Engineer: A lone tryptophan sits among the helices of our target, a DUF3994 domain-containing protein from Bacillus, with lysines and hydrophobic residues nearby.

The target sequence, possibly just one domain, is: MKSKKLITLAIPVMLLGGCAMTQGSPKIEESSKAKATEQDKKSTSLKDNEKDIQRIRVLEEDYLQYMLDMEKDLVKRLIFNKDSIKYCQKGSKSREEVLVSIKDYMKVLDKIESIDAPSKYKEDHKEVLKAVSKYRESFEEVEKVFKKTDFSMEADKEVLEKADSKLSEGNRIWIPVFEKLKNESK

The starting minibinder, 66 residues long, is: SEDEKIKKEYLKQFEKLIKAMKEAGFPDSELDIYSSIALDILEKFDFDNAKVVLNFFEDELEEAQQ

Predicted starting complex, target first:
């Protein structure tokens, strides 16, 4: 009687063969509105202009909590992406749904990159951005797999494993920085 | 092995948190996703990501209980 309530650990990282009814329309850049950023500047821009993300000012006393909120959103988007890949491989979600989940994750990375950290946290924020760079590299590899119209069992598995390795590299930078930030609040 | 011990300790913590989230009213459809991700991470012995996801579960549970 093992923990069958947990879905078997065989999230099939290997293949996407079951997911595509679509041939891919990989340019899914914008239907989401997850960028809840500061439209302070001016929202007269056309609604199809998705590059309105601006610098986000964060006060010294708010930085830790703001970054913890960013971490929470980032992890949630990671979870959604993993779920989308799993069900795409089972044939119940489309490759376009996976690509949307990747785009949503990338938008959180963009938001973190747009943060104007206060001077006290500038060096810590530089470390955060190093981790973000690794996360972006990881998700760019995942994106390549789901943009393809062909199927390659070995090549796709290896690319997805490489992406997981990059994610882990990012975590090795991210985790110590956030531990340091939390300790500073004591 | 040491990795198997660490995996088992994380598994216990994940199972405990998932159970508490169920008792706090999280829907089974969400908990199935959370469980699936936790198991995948531990199958790969990705303990850095396990810590990140564990912290996320703890935060979600704490928020729901306040």
């Amino acid at each position: 009687m093992k923990s069958k309530k947990l879905i078997t650990l065989a999230i099939p990282v290997m293949l996407l063969g079951g997911c595509a009814m679509t041939q891919g329309s990989p340019k899914i850049e914008e239907s989401s509105k997850a960028k809840a950023t500061e439209q302070d500047k001016k929202s007269t821009s056309l609604k199809d202009n998705e590059k309105d993300i601006q610098r986000i000012r964060v006060l010294e006393e708010d930085y830790l909590q703001y970054m913890l909120d960013m971490e929470k959103d980032l992890v949630k988007r990671l979870i959604f992406n993993k779920d989308s890949i799993k069900y795409c491989q089972k044939g119940s979600k489309s490759r376009e749904e996976v690509l949307v989940s990747i785009k949503d994750y990338m938008k959180v990375l963009d938001k973190i990159e747009s943060i104007d950290a206060p001077s006290k946290y500038k060096e810590d924020h530089k470390e955060v951005l190093k981790a973000v760079s690794k996360y972006r590299e990881s998700f760019e590899e995942v994106e390549k797999v789901f943009k393809k119209t062909d199927f390659s069992m070995e090549a796709d598995k290896e690319v997805l494993e490489k992406a997981d390795s990059k994610l882990s590299e990012g975590n090795r930078i991210w985790i110590p920085v956030f531990e340091k930030l939390k300790n500073e609040s004591k | 092995s040491e990795d198997e011990k660490i995996k088992k300790e994380y598994l216990k913590q994940f199972e405990k948190l998932i159970k508490a989230m169920k008792e706090a009213g999280f829907p089974d459809s969400e908990l199935d996703i959370y469980s699936s991700i936790a198991l995948d991470i531990l199958e790969k012995f990705d303990f850095d990501n396990a810590k990140v996801v564990l912290n996320f579960f703890e935060d979600e549970l704490e928020e729901a209980q306040q």

Analyst: Every structure and outcome here is a computed prediction, not a measurement. The starting design has no reliable docked position.

Engineer: Categorise K7A+D32R+E60R: affinity-enhancing, affinity-reducing, or affinity-neutral.

Analyst: Affinity-neutral, as predicted. Helix 1 loses a positive charge, and helices 2 and 3 each trade an acid for arginine. The binder still doesn't settle, so there are no contacts to interpret.

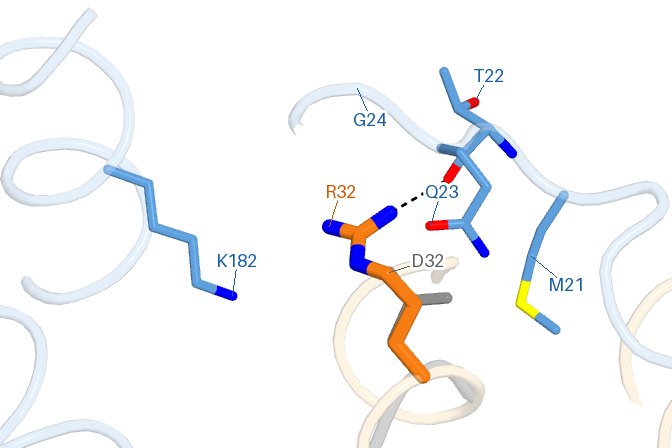
D32R near target M21, T22, Q23, G24 and K182, with the old side chain gray, the new one orange and target residues blue. These views use one predicted model apiece and draw its polar contacts as dashes; the text follows the consensus of the predictions, so the two can differ.

Engineer: Is D40I harmful or helpful?

Analyst: Harmful, the prediction says. A helix 2 acid becomes hydrophobic, but neither design docks convincingly, which leaves the loss unexplained.

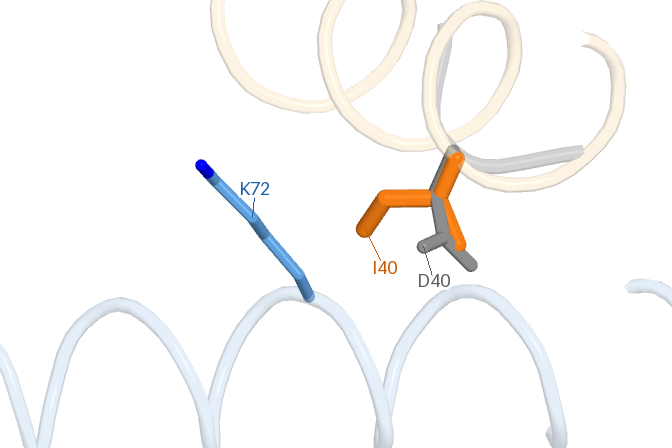
D40I with target K72, the old binder overlaid on the new pose.

Engineer: What does E43D+K44D+D59S do to the binder's affinity for the target?

Analyst: Raises predicted affinity greatly, and this variant becomes the incumbent. A defined pose appears, although D43 makes no lasting contact. D44, also in helix 2, grazes target K5, I7 and T8, and S59 in helix 3 brushes target K72. Such light contacts hardly explain the gain, and no single mutation can take the credit.

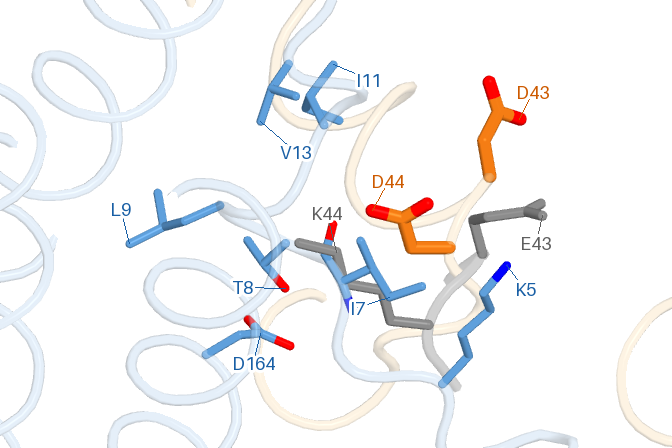
K44D and E43D with target K5, I7, T8, L9, I11, V13 and D164.

Engineer: How would you categorise Y34Q?

Analyst: Strongly affinity-reducing in the model. Y34 in helix 2 rests against target I79, and with glutamine the pose becomes uncertain. The aromatic ring probably supplies hydrophobic support that a polar amide cannot.

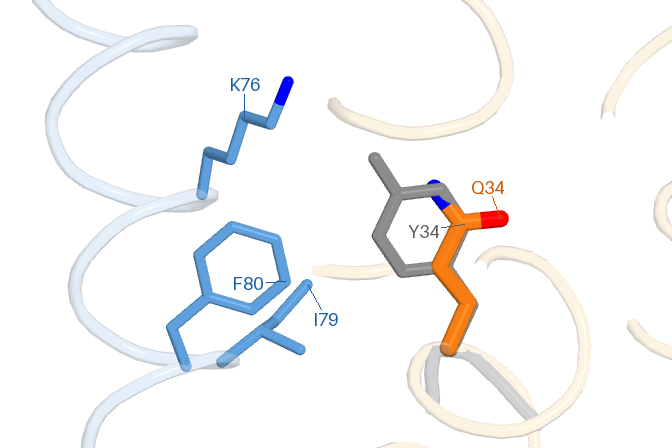
Y34Q with target K76, I79 and F80, the variant overlaid on the earlier pose.

Engineer: Does D48L help or harm?

Analyst: It helps predicted binding a great deal, and joins the incumbent. D48 in helix 3 puts a charge against hydrophobic target I175. Leucine keeps that contact and adds target S168, N171 and R172. It likely covers this surface without the cost of stripping water from a carboxylate.

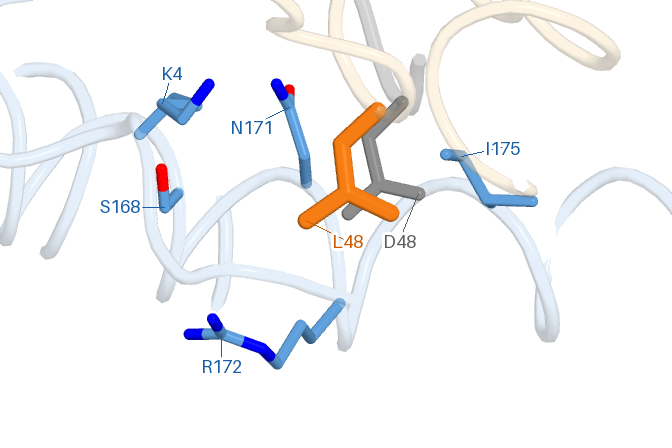
D48L with target K4, S168, N171, R172 and I175.

Engineer: What does F45L do to affinity?

Analyst: Nothing meaningful; predicted affinity holds steady. F45 sits in a loop with no persistent target contact, and leucine only skims target S3. Binder I41 gains contact with target K82, but the incumbent stays.

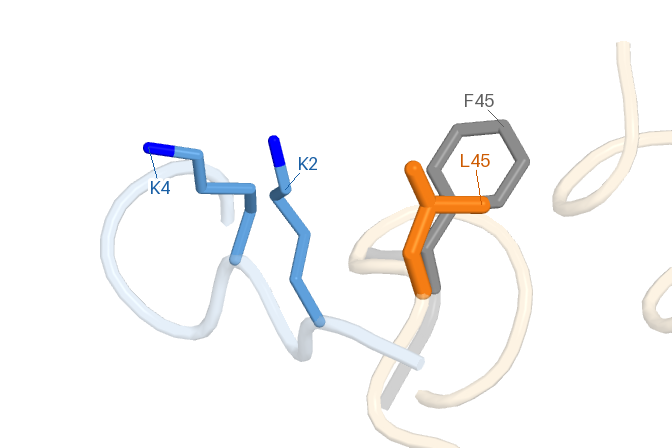
F45L with target K2 and K4.

Engineer: Which category fits D3M+L48M+V53I?

Analyst: Affinity-reducing, by prediction. In helix 1, M3 loses the aspartate's faint contact with target S3. In helix 3, M48 keeps leucine's partners and I53 still meets target I79. Binder I41 again reaches target K82. With contacts so similar, neither the cause nor the responsible mutation is clear.

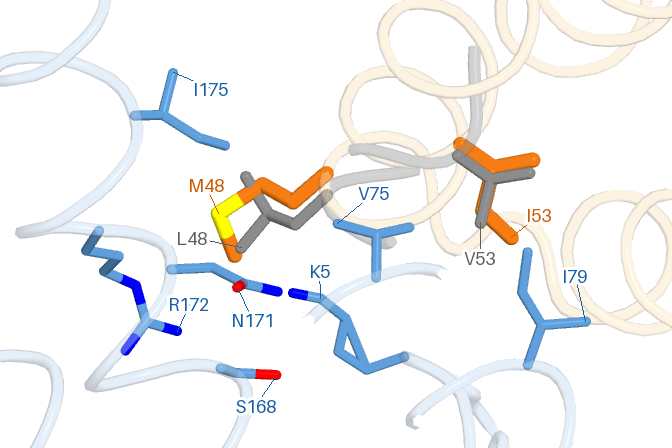
L48M and V53I with target K5, V75, I79, S168, N171, R172 and I175.

Engineer: Is L48V harmful or helpful?

Analyst: Very harmful to modelled binding. Valine loses leucine's hold on target S168, N171, R172 and I175, and the binder shifts. Being shorter and branched close to the backbone, it probably cannot span that patch.

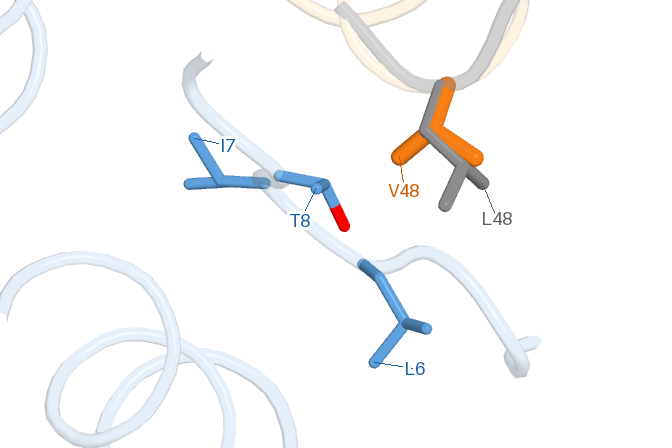
L48V with target L6, I7 and T8, the old binder overlaid on the new pose.

Engineer: How does N55Y affect affinity?

Analyst: Predicted affinity hardly moves, so it isn't kept. N55 in helix 3 just reaches target K182, whereas tyrosine lies against target E179 and hydrogen-bonds to it. That bond may merely replace bonds to water.

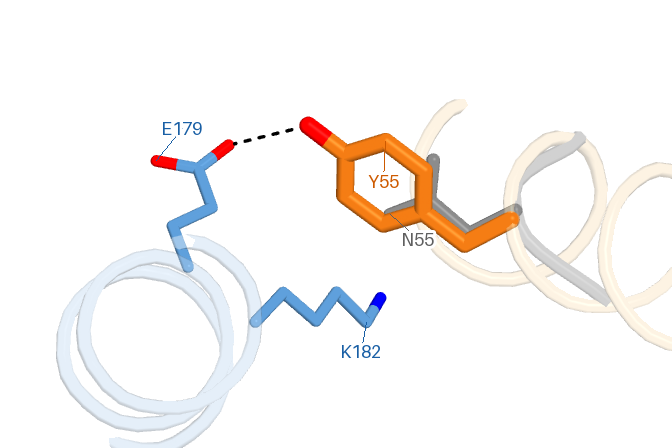
N55Y with target E179 and K182.

Engineer: Categorise D44E+L48V+F56L.

Analyst: Sharply affinity-reducing, as computed. D44 grazes target T8, but E44 approaches the like charge of target D164. V48 retains only target N171. L56 keeps phenylalanine's partners, target K72, V75, K76 and I79, and binder E60 gains a salt bridge to target K76. L48V is costly alone and could account for the loss, so the other mutations can't be judged.

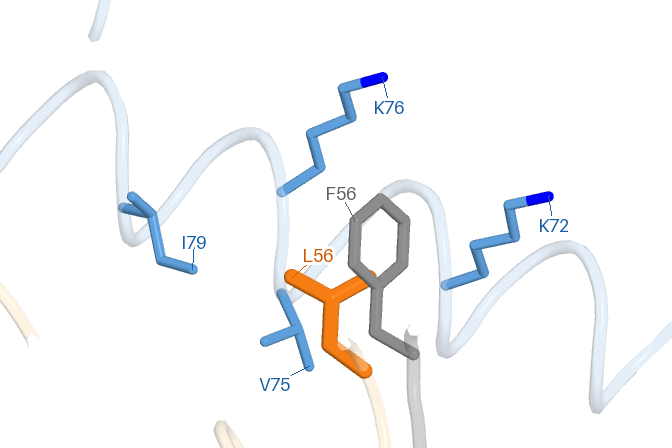
F56L with target K72, V75, K76 and I79.

Engineer: E60W: harmful or helpful?

Analyst: Harmful, with a large predicted loss. E60 in helix 3 lightly touches target K72, and tryptophan presses against it. In this pose, an acid may suit the nearby lysines better than a bulky neutral ring does.

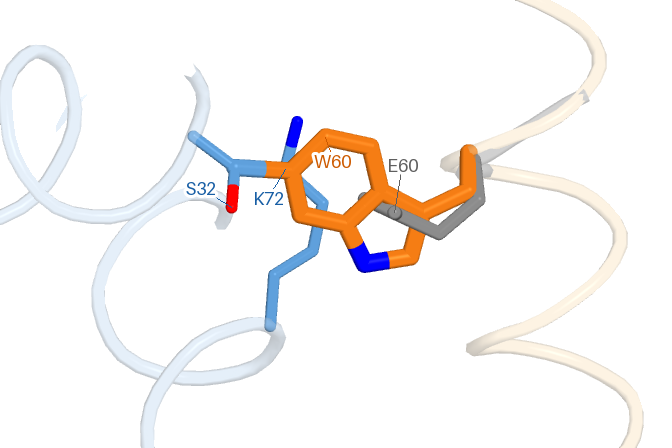
E60W with target S32 and K72, the old binder overlaid on the new pose.

Engineer: What does E63G do to affinity?

Analyst: Nothing appreciable in the prediction. Glycine removes a salt bridge from the end of helix 3 to target K72, and the pose moves. That ion pair seems dispensable, though the incumbent keeps it.

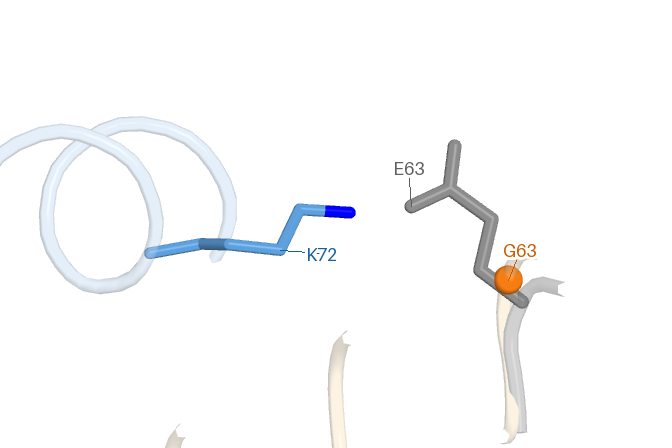
E63G with target K72.

Engineer: Where would you class F45H?

Analyst: Affinity-neutral, according to the model, so F45 stays. The binder shifts, but neither ring holds on to the target. As with leucine, this loop position appears tolerant.

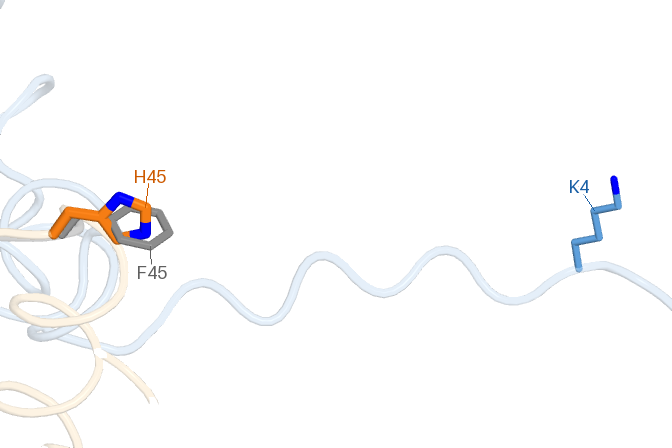
F45H with target K4.

Engineer: Is V53Y a help or a harm?

Analyst: A severe harm to expected binding. V53 sits against target I79. Tyrosine also reaches target L78, but the pose shifts and binder L48 loses target N171. The ring is probably too large for this spot.

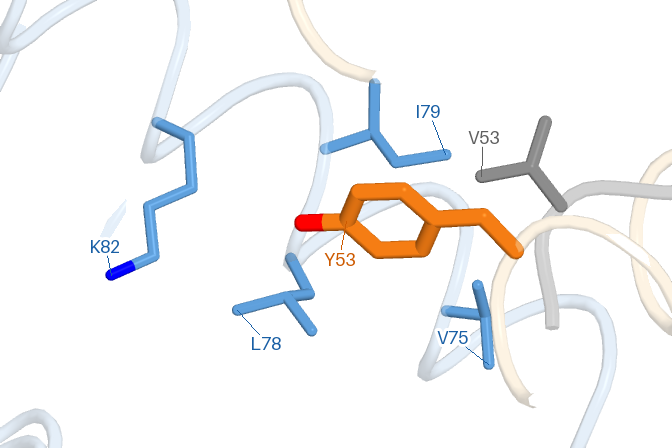
V53Y with target V75, L78, I79 and K82.

Engineer: What does F45W+F56V+E60R do to affinity?

Analyst: Lowers it steeply in the prediction, with the binder docking differently. W45 remains off the target. V56 abandons target K72, V75, K76 and I79 for P12, L15 and L16. R60 leaves target K72, meets L15 and pairs with D83. A smaller side chain at 56 and a positive charge near lysines are both plausible causes, but neither is isolated.

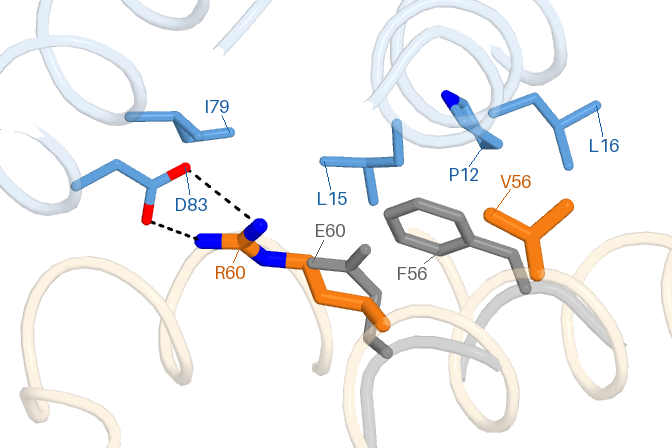
F56V and E60R with target P12, L15, L16, I79 and D83, the old binder overlaid on the new pose.

Engineer: Categorise V52L.

Analyst: Affinity-enhancing by prediction, and it enters the incumbent. V52 in helix 3 touches target V75 and I175, while leucine keeps only I175. Binder I41 gains target K82, binder E30 loses its salt bridge to target K76, and L48 loses target R172. These contacts don't explain the gain. Leucine may fit more snugly, and it generally favors a helix more than valine does.

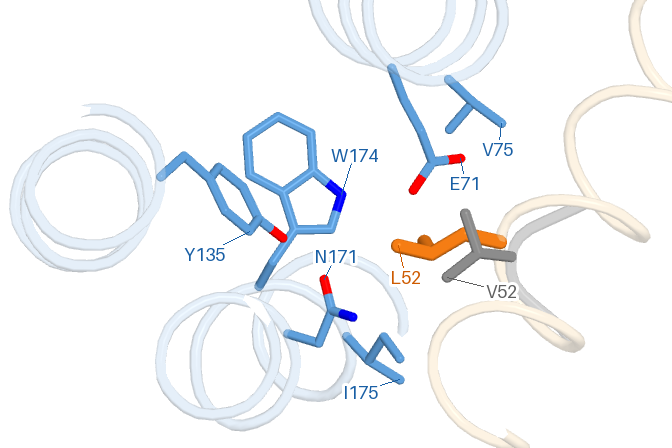
V52L with target E71, V75, Y135, N171, W174 and I175.

Engineer: Is I33W harmful or helpful?

Analyst: Markedly harmful, as modelled. I33 in helix 2 nestles against target F80 and D83. Tryptophan adds target I79 and a hydrogen bond to D83, but binder I37 loses target K82. Its bulk may disturb the neighboring packing.

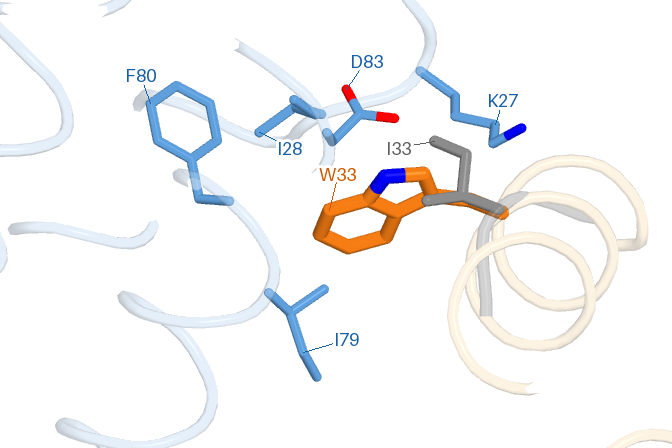
I33W with target K27, I28, I79, F80 and D83, the old binder overlaid on the new pose.

Engineer: Which design comes out best?

Analyst: The one carrying E43D+K44D+D48L+V52L+D59S. It has a confidently modelled interface and far better predicted binding than the start.

Its sequence is: SEDEKIKKEYLKQFEKLIKAMKEAGFPDSELDIYSSIALDILDDFDFLNAKLVLNFFESELEEAQQ

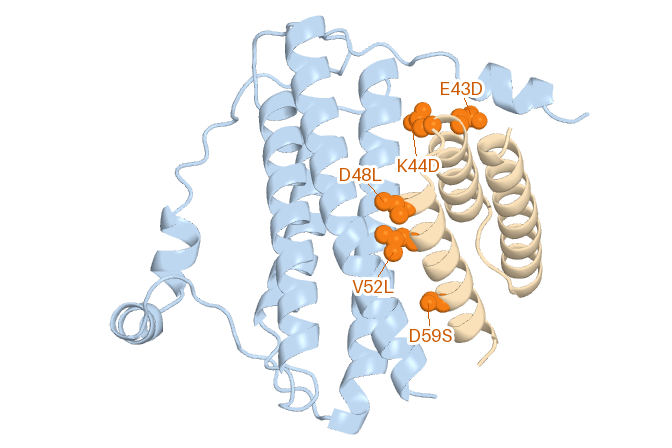
The final complex, target pale blue and binder pale orange, with side chains that differ from the start as orange spheres.

Engineer: What does this target want from a binder?

Analyst: The predictions favor well-fitted hydrophobic side chains on helices 2 and 3. Leucines at binder positions 48 and 52 cover target I175. Binder I37, V53 and F56 gather around target I79, I33 meets target F80, and I41 meets target K82. Position 34 prefers tyrosine to glutamine.

Polar partners surround that core. Binder S36 and D40 engage target K86, N49 hydrogen-bonds to target N171, and K51 pairs with target E179, though these pairings are not tested individually. Binder E60 and E63 pair with target K72, and E60 appears the more important. The D43, D44 and S59 combination is worth keeping, since the pose first appears with it.

The predictions disfavor aspartate or valine at 48, tyrosine at 53, and tryptophan at 33 or 60. Extra contacts from a large ring seem a poor trade when they unseat its neighbors.